The target was a GatB/YqeY domain-containing protein from a Chloroflexia bacterium, possibly just one domain of it. Its binding site was mostly helical, with aromatic side chains set among polar ones.

The target sequence: MSNQTRGTGTIAARLTEDMKEAMRSGDTVSRDTLRYLLAGLKNATIANGGTLDEDGERASLSRQAKQFRQSIEQFEAAGRDDLAGREKGQLQVLERYLPAGIDDDALRTLVTAVADEVGATGPKDMKSVMPVALERAGEGADGRRVNAIVREILAARS

The starting design, a 64-residue minibinder: DEEIERAARRFKARLSGMSSFEARRYLNEAAASLYARRKAMGEPPPDVESLREELLEALARLLR

All structures and binding effects here came from computer models, not measurements. Each round changed the binder and compared it with the baseline, the best design so far. The binder's second helix faced target Tyr36, Phe68 and Gln90, while its third ran along the target from Gln67 to Ala78.

Round one changed arginine 24 to glutamate and arginine 52 to valine. Arg24 had hydrogen-bonded to target Tyr36 and rested against it and Phe68, while Arg52 lay against Gln67. With these changes, the binder was predicted to bind far less readily. No reliable bound arrangement emerged, perhaps because both replacements had less reach.

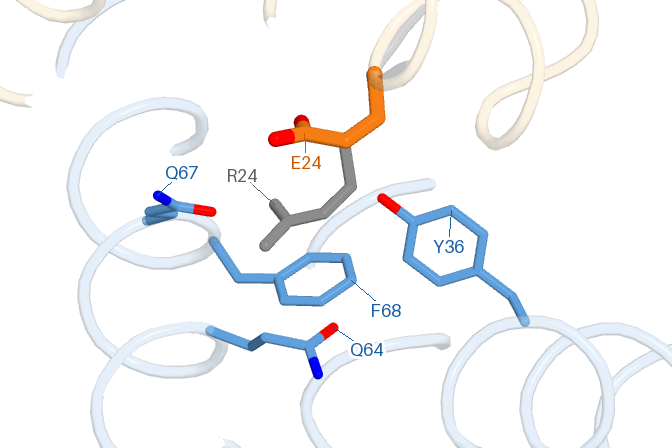
Arginine 24 to glutamate, overlaid on the baseline near target Tyr36 and Phe68, with the old side chain gray, the new orange and target residues blue. Each close-up shows one of several predicted models, with close polar atoms joined by dashes; the text follows the consensus of the predictions, so the two can differ.

Round two changed glutamate 53 to asparagine and arginine 64 to phenylalanine. Glu53 had grazed target Gln70, and Arg64 had leaned on Ala78. Following this, modelled binding was much weaker. The complex became uncertain, which those modest contacts did little to explain.

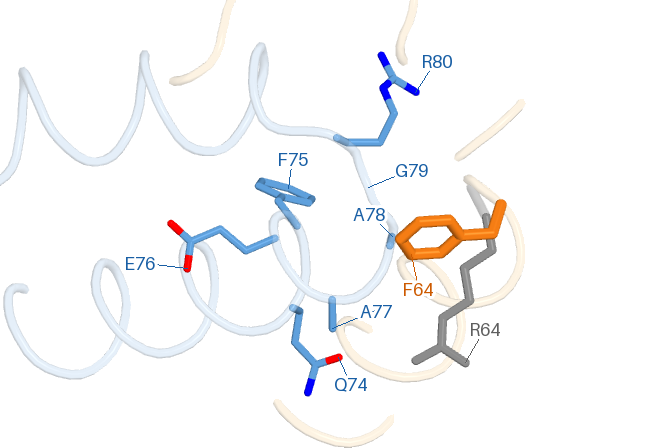
Arginine 64 to phenylalanine, overlaid on the baseline near target Ala78.

Round three changed serine 20 to isoleucine and arginine 24 to isoleucine, replacing the hydrogen-bond partners of target Gln90 and Tyr36. Afterward, the binder was expected to bind far more loosely. The model could not place it with confidence, plausibly because isoleucine side chains cannot hydrogen-bond.

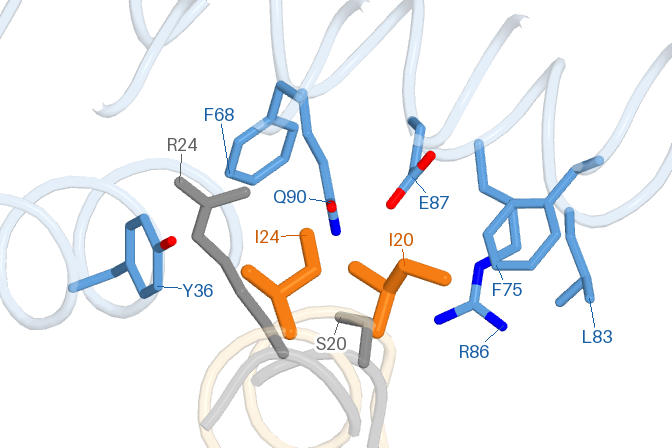
Serine 20 and arginine 24 to isoleucine, near target Tyr36, Phe68 and Gln90.

Round four changed arginine 24 to lysine and leucine 56 to glycine. Arg24 had met target Tyr36 and Phe68, and Leu56 had nestled among Gln70, Ser71, Gln74 and Phe75. This variant was predicted to bind much less readily, with no settled position. Glycine may have both emptied that space and loosened the helix.

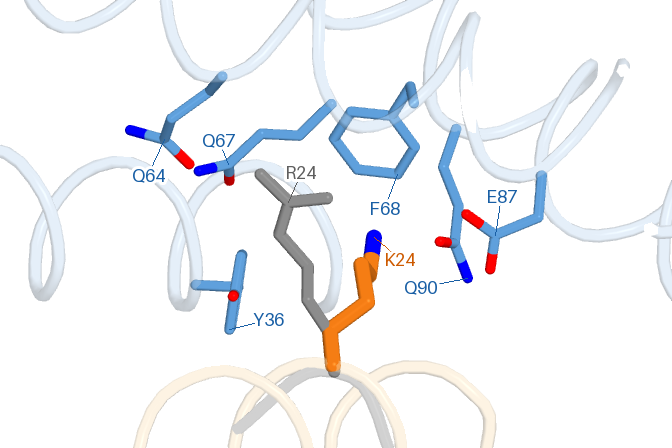
Arginine 24 to lysine, overlaid on the baseline near target Tyr36 and Phe68.

Round five changed glutamate 57 to alanine and leucine 63 to lysine, at residues touching target Gln74 and Phe75, respectively. Computed binding was far weaker, and no dependable complex appeared. Lysine's charge probably suited the aromatic ring poorly.

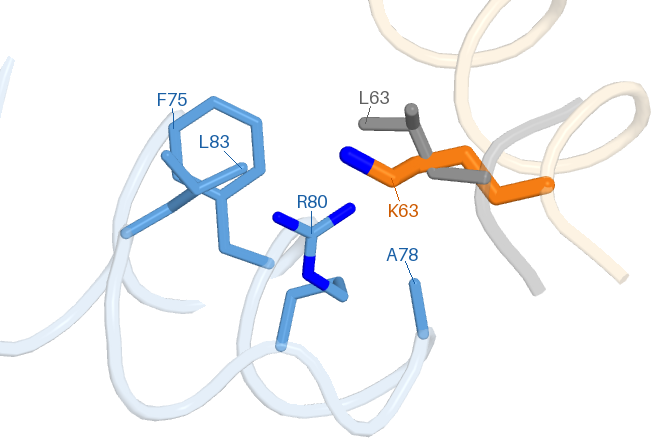
Leucine 63 to lysine, overlaid on the baseline near target Phe75.

Round six changed phenylalanine 21 to leucine and glutamate 57 to arginine. Phe21 had covered target Asp32, Thr33, Tyr36 and Gln90, while Glu57 met Gln74. Afterward, the binder was expected to bind tighter, and it became the baseline. Leu21 kept those neighbors except Thr33, and Arg57 only brushed Gln74. Binder Ser20 gained contact with target Arg86 and a hydrogen bond to Glu87, while binder Asn28 hydrogen-bonded to Tyr36. The smaller leucine may have let the helix settle, though neither change was tested alone.

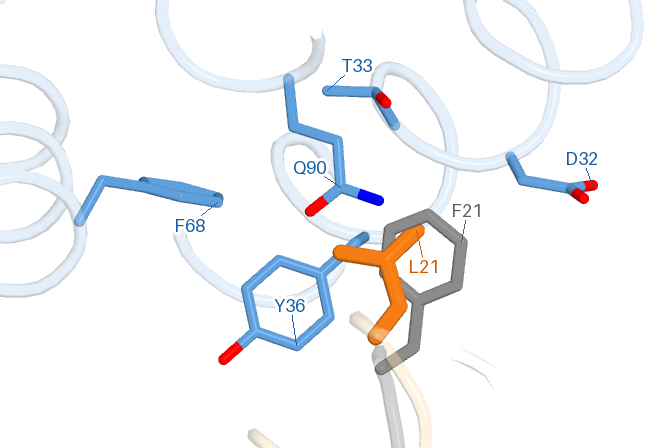
Phenylalanine 21 to leucine, near target Asp32, Thr33, Tyr36 and Gln90.

Round seven changed leucine 21 to arginine and arginine 24 to leucine. Both had touched target Tyr36, and Arg24 now had a salt bridge to Glu87. The swapped binder was predicted to bind far less readily. Its placement was unresolved, suggesting that the greasy and polar positions were not interchangeable.

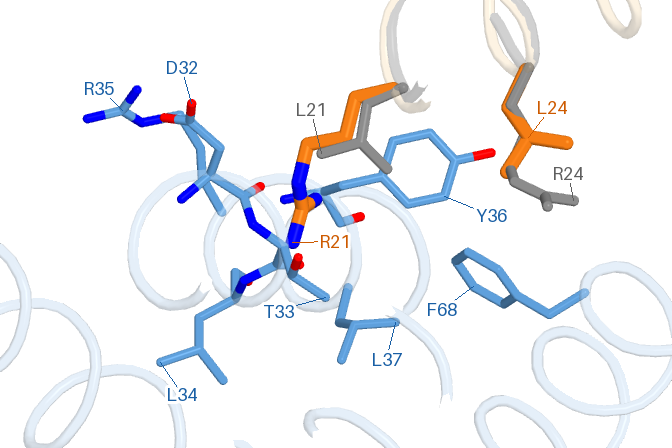
Leucine 21 to arginine and arginine 24 to leucine, overlaid on the baseline near target Tyr36 and Phe68.

Round eight changed glutamate 22 to aspartate and arginine 24 to glutamine. Glu22 had no lasting target contact, whereas Arg24 met Tyr36, Phe68 and Glu87. Modelled binding was stronger, and this became the baseline. Gln24 stayed against both rings and hydrogen-bonded to target Ser71 and Glu87, although binder Ser20 lost its bond to Gln90. An amide can both donate and accept hydrogen bonds, which may have suited this spot. Asp22 remained out of contact, but an indirect contribution was possible.

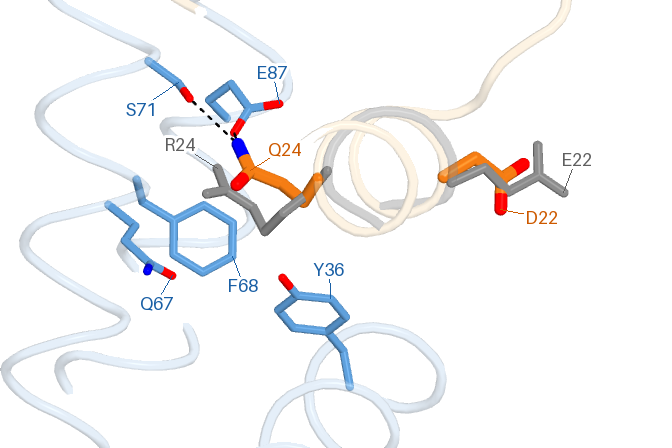
Glutamate 22 to aspartate and arginine 24 to glutamine, with target Tyr36, Phe68, Ser71 and Glu87.

Round nine changed aspartate 47 to serine and glutamate 49 to aspartate. Asp47 sat in a loop without steady target contact, and Glu49 hydrogen-bonded to Gln67. The binder was expected to bind about as before, so the baseline stayed. Ser47 also made no steady contact, while Asp49 formed a salt bridge with target Arg63, apparently an even trade.

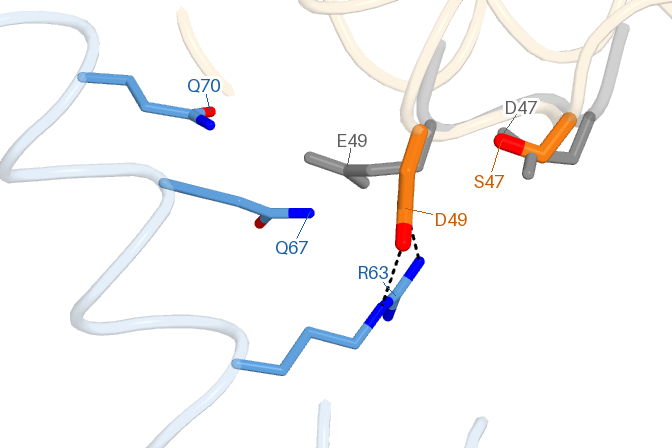
Aspartate 47 to serine and glutamate 49 to aspartate, with target Arg63 and Gln67.

Round ten changed alanine 23 to isoleucine and arginine 52 to histidine. Ala23 had no regular partner, and Arg52 lay against target Gln67. This version was predicted to bind less readily. Ile23 reached target Phe75, His52 kept Gln67, and binder Leu21 picked up Thr33. However, binder Arg25 lost Tyr36 and Glu49 lost its bond to Gln67, so the new packing may have shifted the helices unfavorably.

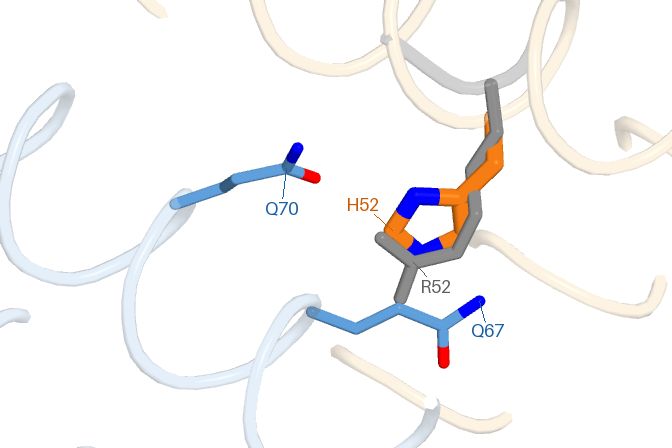
Arginine 52 to histidine, near target Gln67 and Gln70.

Round eleven changed glutamate 53 to aspartate and leucine 59 to isoleucine. By now Glu53 hydrogen-bonded to target Gln70, while Leu59 skimmed Phe75. Computed binding was weaker. Asp53 hardly reached Gln70 and Ile59 made no steady contact, though binder Leu15 gained target Leu83. Aspartate was probably too short to keep the bond.

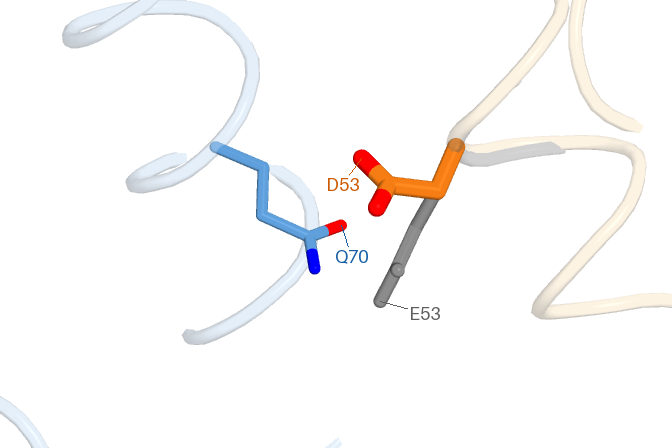
Glutamate 53 to aspartate, beside target Gln70.

Round twelve changed glutamate 49 to aspartate and leucine 63 to glutamine, replacing the partners of target Gln67 and Phe75. The binder was expected to bind far more loosely, and no convincing complex emerged. Since Asp49 had been tolerated in round nine, losing leucine against the ring was the likelier cause.

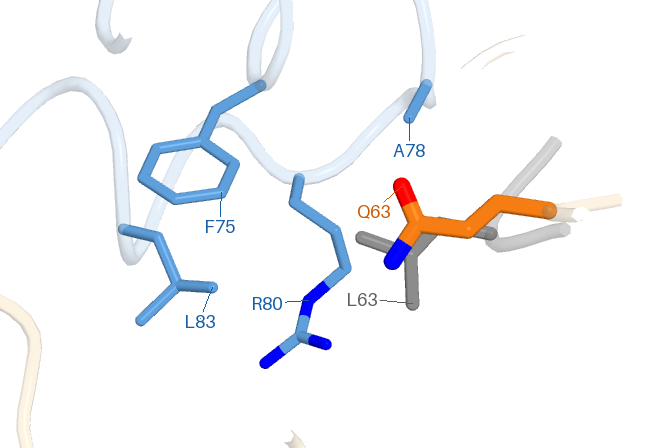
Leucine 63 to glutamine, near target Phe75 and Leu83.

Round thirteen changed arginine 25 to valine and alanine 60 to glutamine. Arg25 had rested on target Tyr36, and Ala60 on Gln74. The result was predicted to bind much less readily, with no clear docking position. Valine may have fallen short, or glutamine may have crowded a close approach.

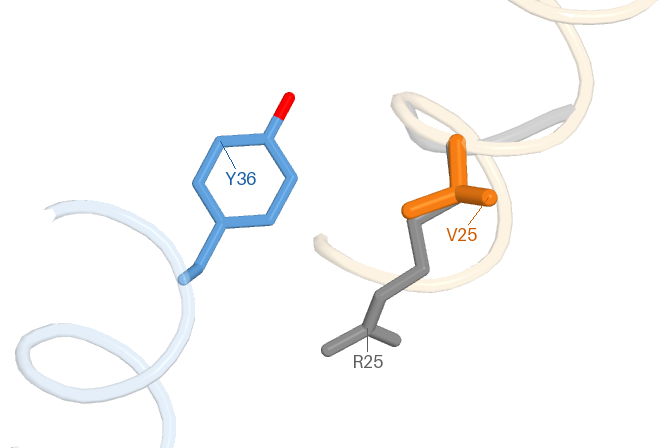
Arginine 25 to valine, overlaid on the baseline beside target Tyr36.

Round fourteen changed methionine 18 to leucine and alanine 60 to isoleucine. Met18 had grazed target Arg86, and Ala60 sat against Gln74. Modelled binding was far weaker. Leu18 had no steady contact, while Ile60 touched both Gln74 and Phe75. Binder Leu63 lost Phe75 and Glu53 lost its bond to Gln70, as though the added bulk had wedged the helix away.

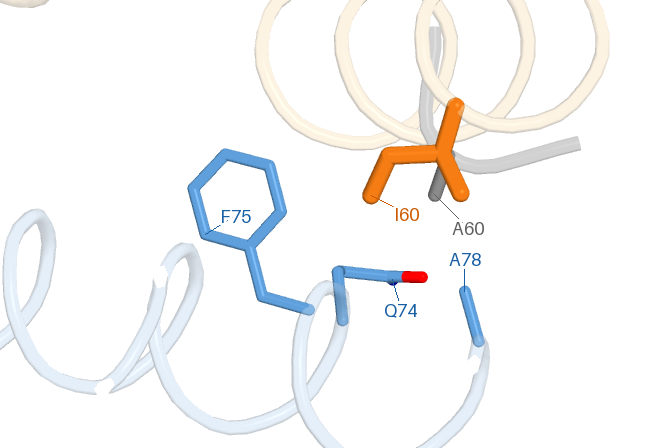
Alanine 60 to isoleucine, near target Gln74, Phe75 and Ala78.

Round fifteen changed leucine 21 to methionine and leucine 56 to lysine. Leu21 had fitted among target Asp32, Tyr36, Phe68 and Gln90, and Leu56 among Gln70, Ser71 and Gln74. Afterward, binding was expected to be much looser. The model found no trustworthy fit, possibly because both spots preferred leucine's compact, nonpolar shape.

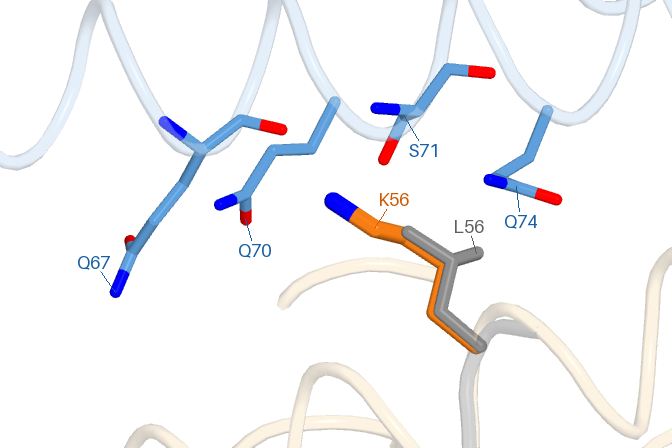
Leucine 56 to lysine, overlaid on the baseline near target Gln70, Ser71 and Gln74.

Round sixteen changed leucine 21 to alanine and arginine 57 to valine. Leu21 had filled the space by target Tyr36 and Phe68, while Arg57 scarcely met Gln74. This binder was predicted to bind far less readily, and its position was uncertain. Alanine probably left that space underfilled.

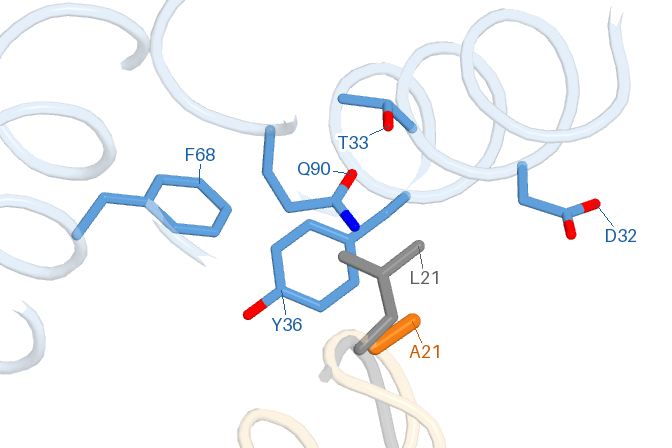
Leucine 21 to alanine, overlaid on the baseline near target Tyr36 and Phe68.

Round seventeen changed glutamine 24 to histidine and leucine 63 to phenylalanine. Gln24 had hydrogen-bonded to target Ser71 and Glu87, and Leu63 had touched Phe75. Computed binding was much weaker. His24 kept Tyr36, Phe68 and Glu87 but lost the Ser71 bond, while Phe63 spread across Phe75, Ala78, Arg80 and Leu83. The rigid rings may have fitted poorly despite the broader contact.

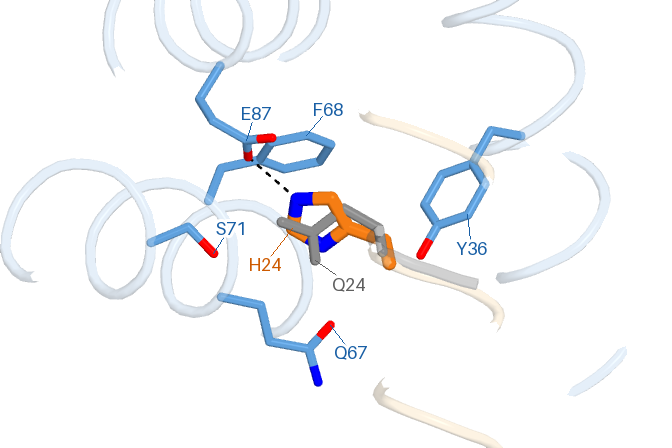
Glutamine 24 to histidine, near target Tyr36, Phe68, Ser71 and Glu87.

Round eighteen changed leucine 56 to phenylalanine and alanine 60 to aspartate, both at residues lying against target Gln74. The binder was expected to bind far more loosely, with no credible bound arrangement. Extra bulk and charge may have disrupted a snug fit.

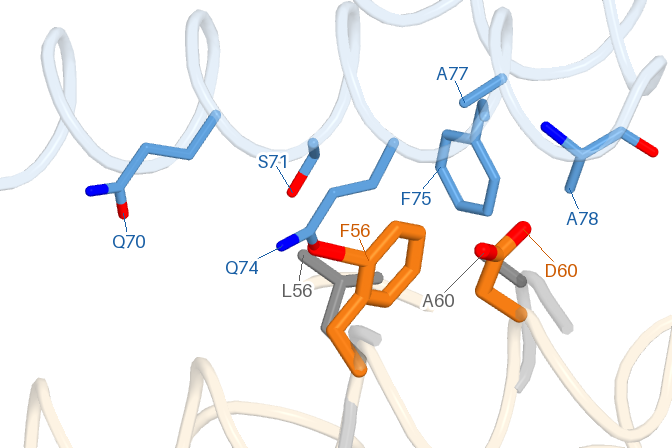
Leucine 56 to phenylalanine and alanine 60 to aspartate, near target Gln74 and Phe75.

The best design was the one from round eight: DEEIERAARRFKARLSGMSSLDAQRYLNEAAASLYARRKAMGEPPPDVESLREELLRALARLLR

It carried phenylalanine 21 to leucine, glutamate 22 to aspartate, arginine 24 to glutamine and glutamate 57 to arginine. It was predicted to bind far better than the start, with a confidently modelled interface.

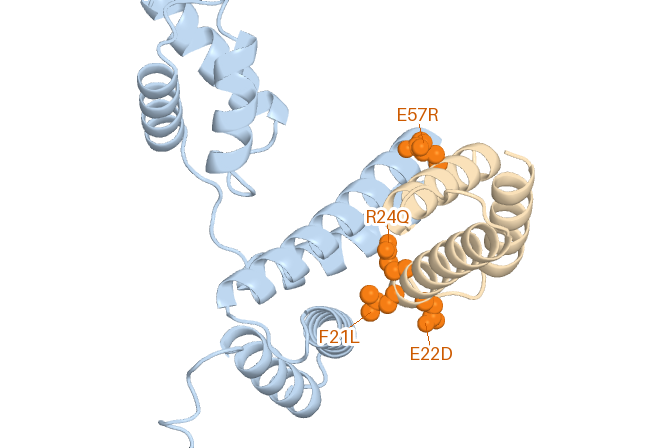
The final complex, with the target pale blue, the binder pale orange and the changed side chains as orange spheres.

Because changes came in pairs, the preferences at single positions remained inferences. On the binder's second helix, the predictions favored leucine at 21 and glutamine at 24, both against target Tyr36 and Phe68, with the glutamine also bonding to Ser71 and Glu87. Binder Ser20, Arg25 and Asn28 supported them through target Glu87 and Tyr36.

On the third helix, they favored leucine at 56 beside target Gln70, Ser71 and Gln74, a small alanine at 60, and leucine at 63 against Phe75. Long polar side chains at 52 and 53 reached target Gln67 and Gln70, while either acidic residue served at 49. The predictions argued against charge or large size changes at the three leucines, bulk at 60, and purely greasy residues at 24.